# A nanobody against a Bacillota glutaredoxin domain-containing protein

The starting design is a 126-residue nanobody (VHH) that meets its target, a glutaredoxin domain-containing protein from Bacillota, with all three CDR loops and part of its framework. All structures and binding effects here are computed, and none is measured experimentally.

Target sequence, possibly one domain of the protein: MINKKVVFGSSMCPDCIVMKNELDKRGIKYLYLDINENLANLKKFLIFRENSAFDFAKKNGSIGIPAMVINDGEKIIFSIEEFDKLF

Starting design: QVQLVESGGGLVQPGGSLRLSCAASGFDDDDYVDYAMGWFRQAPGQGLEAVAAISSKGKRSYYADSVKGRFTISRDNSKNTLYLQMNSLRAEDTAVYYCAASKPGFGLSLGSSGYWGQGTLVTVSS

Predicted starting complex, target first:
Amino acid sequence: MINKKVVFGSSMCPDCIVMKNELDKRGIKYLYLDINENLANLKKFLIFRENSAFDFAKKNGSIGIPAMVINDGEKIIFSIEEFDKLF
Amino acid sequence: QVQLVESGGGLVQPGGSLRLSCAASGFDDDDYVDYAMGWFRQAPGQGLEAVAAISSKGKRSYYADSVKGRFTISRDNSKNTLYLQMNSLRAEDTAVYYCAASKPGFGLSLGSSGYWGQGTLVTVSS
Repeated sequence: MINKKVVFGSSMCPDCIVMKNELDKRGIKYLYLDINENLANLKKFLIFRENSAFDFAKKNGSIGIPAMVINDGEKIIFSIEEFDKLF
Repeated sequence: QVQLVESGGGLVQPGGSLRLSCAASGFDDDDYVDYAMGWFRQAPGQGLEAVAAISSKGKRSYYADSVKGRFTISRDNSKNTLYLQMNSLRAEDTAVYYCAASKPGFGLSLGSSGYWGQGTLVTVSS
């Protein structure tokens, strides 16, 4: 089973900054896709955002970042605390 | 309705210090503690730069390389307030400073995509 980690975030989002910094300090391998940098990153994010894991964000009018997408959407988590529970 | 209001900006000489505050209001009971907070700055003609960020509850912090050792981010969750202590100020620190809040969001029904303050001007000049 591939343990692929993709984090969607923004350089304008304090939570995203904190999550990215923490993952980097721990030496965790992941791909960071900033949704502000180009439309391709945003488009990829919006496809995953259809997942029910984002229902809280959709209901509240929130973007839903940071979002760590594990194994192409098998699991989606939104905080370093959730990361700690899985790894 | 959530509001963030920055204060403490002003004119200061190089080598001086300033303390910025960001007062948060309109959060439901104890909701502020669930937000990560950050300071951003924008110098004239430049893009926005993340200066410092602090996790919800305050356990983890980030600093841009340009400010490490000179600036300290902190929060007082009992007062719903974020701070930036800026020491050893340099001319290149001149900018409008904004505070921002965001909440990581699996399993929470609280509405938030992020909030921004209006900014406070810091001018570092002889």

Numbering is sequential along each chain and follows no antibody scheme. Residues belong to the binder unless identified as the target's.

A36 in CDR1 rests on target P14 and D15, and framework F40 covers target M12, P14 and I17. In CDR2, A53 and Y62 lie against target I17, with Y62 also reaching target N21. R60 forms salt bridges with target E22 and E81 but sits near the like charge of target R26. In CDR3, S102, K103 and P104 gather around target D15.

Trial 1. With S102G and P104S, predicted affinity falls. S102 in the parent hydrogen-bonds to target D15, including its backbone, and P104 presses against the same residue. Both replacements only graze it. A looser hold on this aspartate is a plausible cause, though the two mutations are not separated.

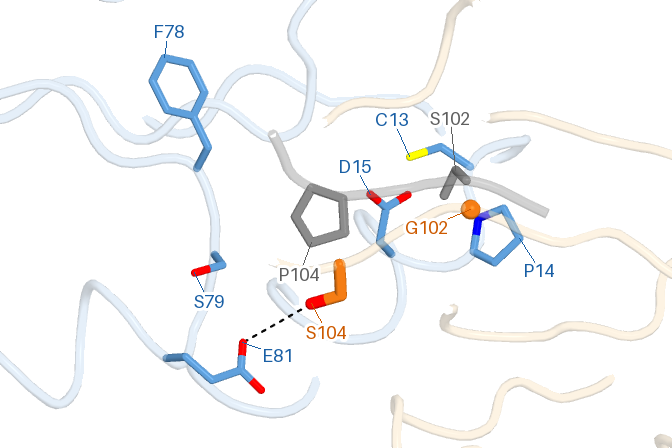
P104S and S102G near target P14, D15 and E81, with old side chains gray, new ones orange and target residues blue. The close-ups each come from a single predicted structure, whose polar contacts are dashed; the text follows the consensus of the predictions, so the two can differ.

Trial 2. K57R with S61T comes out ahead in the prediction. Neither side chain at 57 makes lasting contact. S61 only brushes target N21, whereas T61 hydrogen-bonds to it through the backbone, and R60 gains packing on target V18. The branched threonine may steady this stretch of CDR2. Both mutations enter the parent.

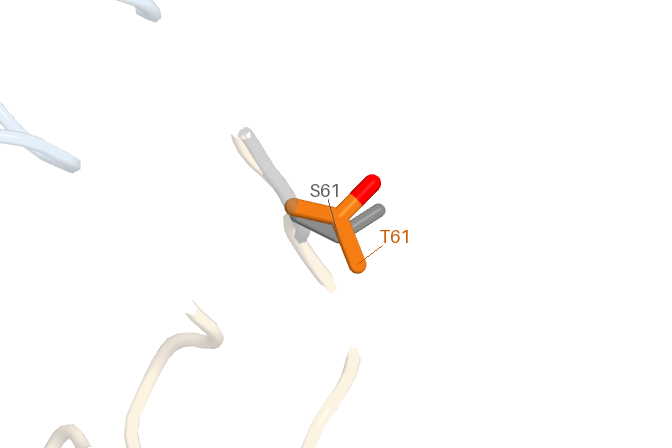
S61T, with no target residue close enough to be drawn.

Trial 3. R60Y, P104S, F106R and G114Y together raise predicted affinity. Y60 keeps the packing against target V18, E22 and I80 and gives up the salt bridges, but hydrogen-bonds to target R26 where arginine faced a like charge. S104 replaces proline's packing on target D15 with hydrogen bonds. F106 lies against target F56, N60 and S62, whereas R106 reaches target F78 and pairs with target E82. Y114 adds packing on target M12 and a hydrogen bond to its backbone. The binder shifts, losing backbone bonds to target I63 and I65 and the contact of W116 with target M12. All four mutations carry forward.

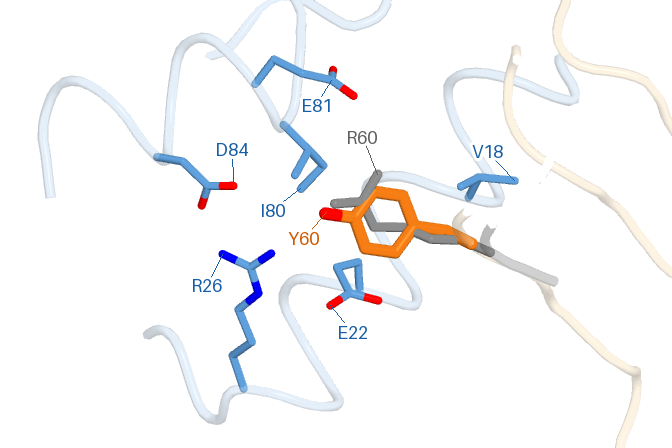
R60Y among target V18, E22, R26 and I80.

Trial 4. Y60H, A100M, S104L and S109H leave predicted affinity far lower. H60 engages only target E22. L104 trades the hydrogen bonds to target D15 for packing on target F56, G64 and F78, while H109 preserves a backbone bond to target N60. M100 reaches target M12 and P14, and may crowd out L48 and Y114, which both lose target M12. The parent stays.

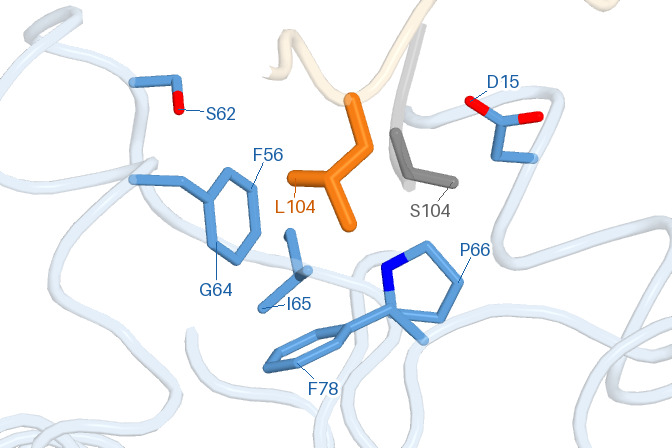
S104L near target D15, F56, G64 and F78.

Trial 5. The reversion Y60R is expected to reduce affinity. Arginine regains a salt bridge with target E22, but loses the packing on target V18 and I80 and again brings positive charge near target R26. A neutral ring with a hydroxyl appears to suit this mixed surface better, and Y60 remains.

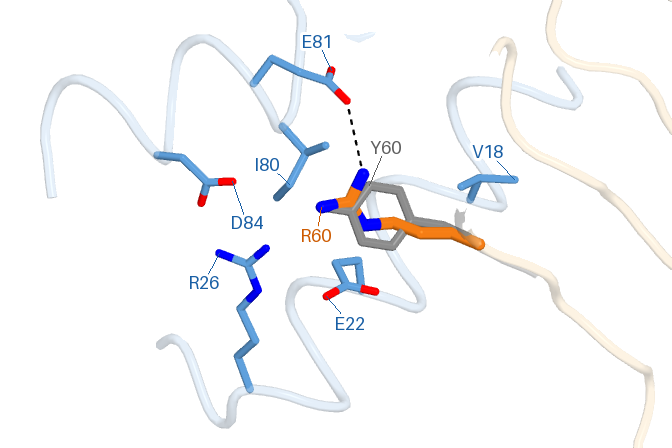
Y60R among target V18, E22, R26 and I80.

Trial 6. With Y60G, S102G, R106L and G111N, predicted affinity falls sharply. G60 and L106 keep none of the parent's contacts at those positions, G102 loses the bond to the backbone of target D15, and N111 has no stable partner. The binder moves, and Y114 leaves target M12. Several anchors go at once, so no single mutation can be blamed, and none is kept.

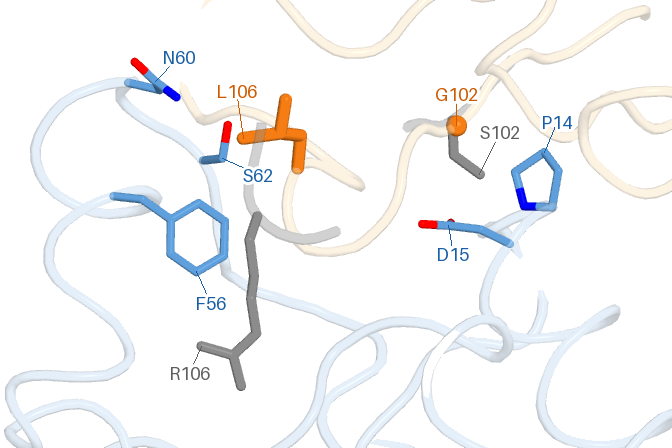
R106L and S102G near target P14, D15 and F56, with the old binder laid onto the new pose.

Trial 7. A100F with S104V comes out far behind in the prediction and is dropped. No reliable binding geometry emerges, so new contacts cannot be read. Phenylalanine may be too large where A100 skims target P14, and valine lacks the hydroxyl that S104 offers target D15.

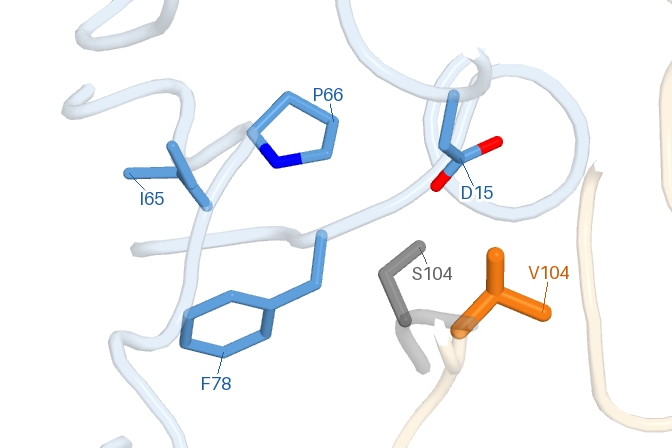
S104V near target D15, I65, P66 and F78.

Trial 8. Predicted affinity is lower with D29S, V33A, K59G and S102T. The first three positions make no persistent contact before or after. T102 keeps serine's contacts with target P14 and D15 and adds target C13, while L48 loses target M12. These small differences do not clearly explain the result. The parent stands.

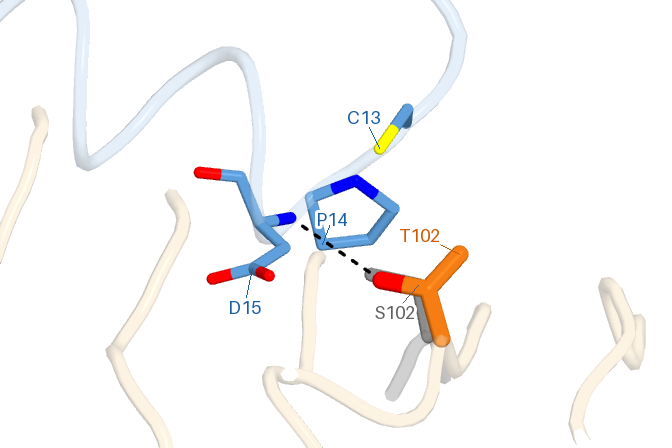
S102T beside target C13, P14 and D15.

Trial 9. Y62D and G111F are expected to reduce affinity greatly. D62 still touches target I17 and N21, but puts a charge where an aromatic ring covered the isoleucine, which is probably costly. F111, like glycine, hardly meets target N60. Elsewhere, R106 loses its packing on target F78 and its salt bridge with target E82. Neither mutation is kept.

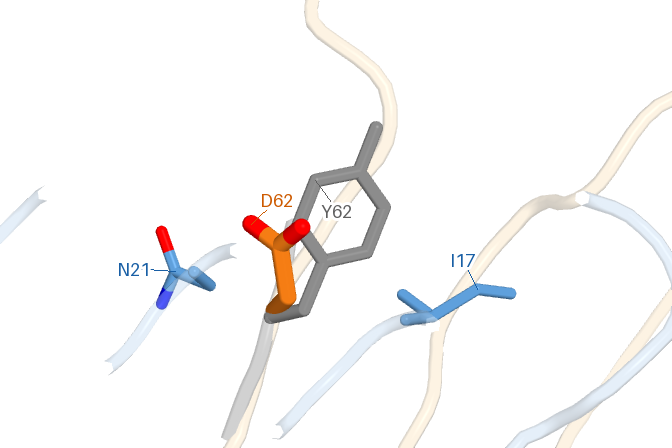
Y62D beside target I17 and N21.

Trial 10. Y62L alone makes predicted affinity fall steeply. The binder can no longer be placed with confidence. Since leucine is also hydrophobic, the surface at target I17 and N21 seems to need something more specific, perhaps tyrosine's broad ring or its hydroxyl. Y62 stays.

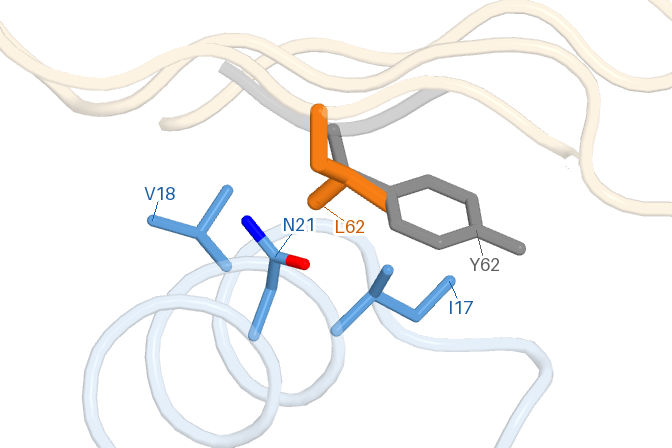
Y62L beside target I17, V18 and N21.

Trial 11. S55Y, A100L, R106Y and Y114K put the design far behind in the prediction, with no dependable model of the complex. The first two add bulk where small residues skim target V18 and P14. The others remove the charge that pairs with target E82 and the ring that covers target M12. Any of these could contribute, and all are discarded.

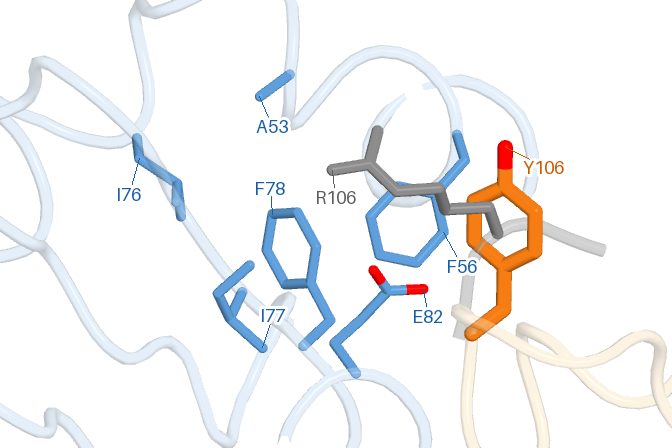
R106Y near target F56, F78 and E82.

Trial 12. With I54L, Y60W, K103L and L108M, predicted affinity falls. Positions 54, 103 and 108 are marginal contacts at most in either design. W60 packs against target E22, I80 and E81 but lacks tyrosine's contact with target V18 and its bond to target R26. Y114 gains packing, while L48 loses target M12, A53 loses target I17 and R106 loses its salt bridge. The losses apparently dominate, and the parent is unchanged.

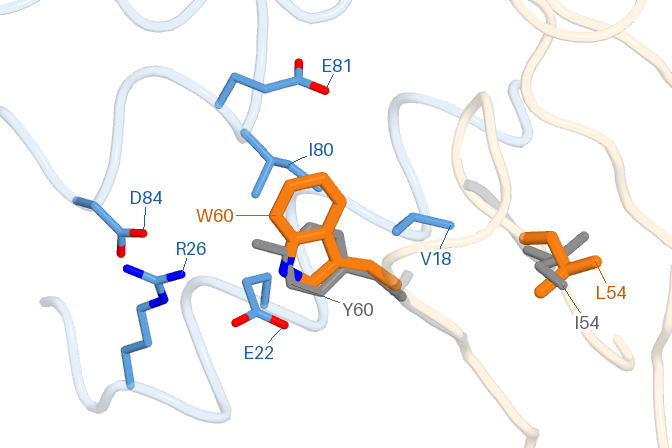
Y60W and I54L near target V18, E22, R26 and I80.

Trial 13. Predicted affinity is much lower with I54Y and T61H. Position 54 still just reaches target V18, and 61 keeps its backbone bond to target N21. Elsewhere, some contacts appear, including a bond from Y60 to target D84, but L48 loses target M12, Y114 loses its bond to that residue, and A53 leaves target I17. The larger side chains may distort CDR2, though the contacts hardly account for so large a drop. Neither is retained.

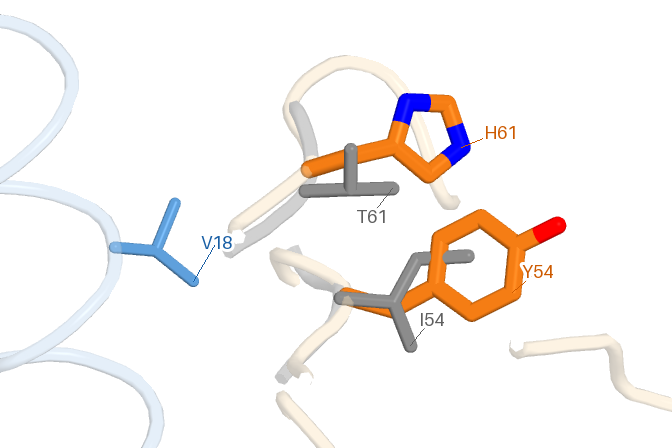
T61H and I54Y, with target V18.

Trial 14. Y114F leaves predicted affinity about the same. Without the hydroxyl, the ring gives up its bond and packing at target M12 and settles against target C13, I63 and I65, while W116 takes up target M12. The new packing may offset the loss. The parent keeps Y114.

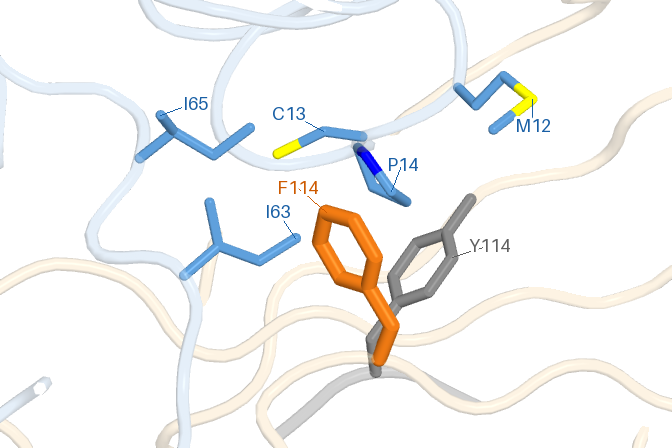
Y114F among target M12, C13, I63 and I65.

Trial 15. With D31E, predicted affinity rises. Neither acidic side chain at this CDR1 position contacts the target steadily. S102 gains a hydrogen bond to target D15, so the effect may be indirect, although the contacts do not show how. E31 joins the parent.

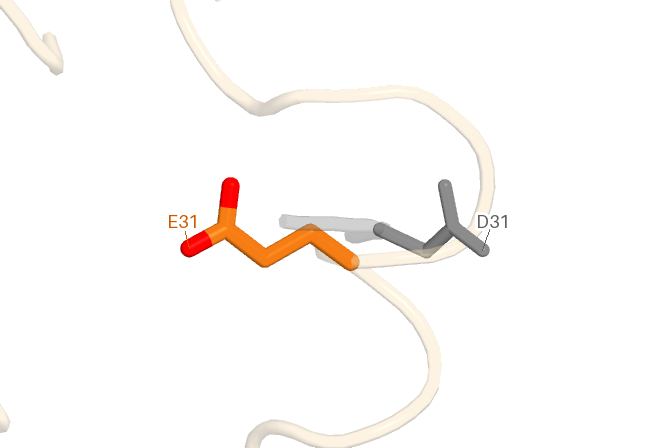
D31E, with no target residue close enough to be drawn.

Trial 16. G58R with L108M comes out behind in the prediction. Position 58 stays out of steady contact, and M108 keeps leucine's backbone bond to target N60. However, S102 and S104 each lose a hydrogen bond to target D15, which may explain the decline. Neither mutation carries forward.

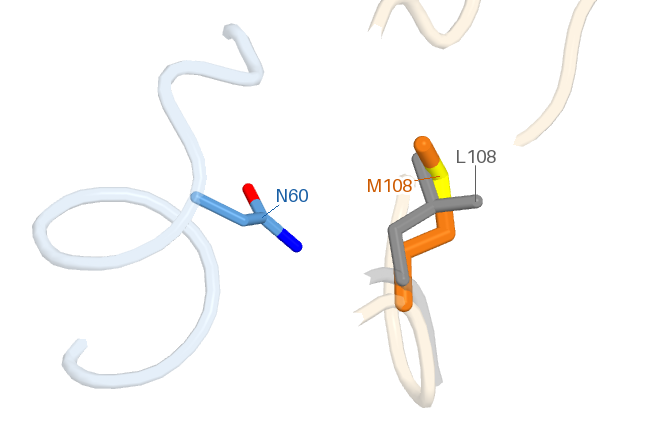
L108M beside target N60.

The best design is that of trial 15, with predicted affinity far higher than at the start and a confidently modelled interface. It carries D31E, K57R, R60Y, S61T, P104S, F106R and G114Y.

Final design: QVQLVESGGGLVQPGGSLRLSCAASGFDDDEYVDYAMGWFRQAPGQGLEAVAAISSRGKYTYYADSVKGRFTISRDNSKNTLYLQMNSLRAEDTAVYYCAASKSGRGLSLGSSYYWGQGTLVTVSS

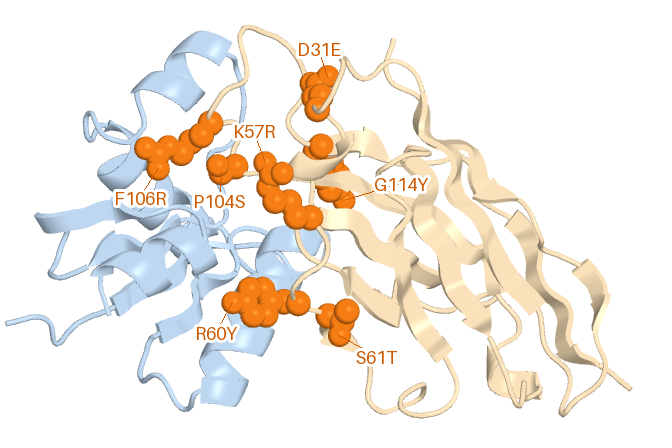
The final complex, with the target pale blue, the binder pale orange and side chains that differ from the start as orange spheres.

The predictions favor a binder that covers target M12, P14 and I17 with nonpolar surface, here from A36, F40, L48, Y62 and Y114. Single mutations give the clearest evidence: tyrosine is strongly preferred to leucine at 62, tyrosine is preferred to arginine at 60 between target E22, R26 and I80, and tyrosine and phenylalanine serve about equally at 114.

Combined mutations suggest the rest. The predictions favor serines at 102 and 104 around target D15, and arginine at 106 to lie against target F56 and F78 and pair with target E82. Backbone bonds from T61 to target N21, and from G105 and L108 to target N60, complete the interface. They argue against positive charge beside target R26 and loss of the ring at 62 and, less certainly, against bulk at 100, glycine at 102 and hydrophobic side chains at 104.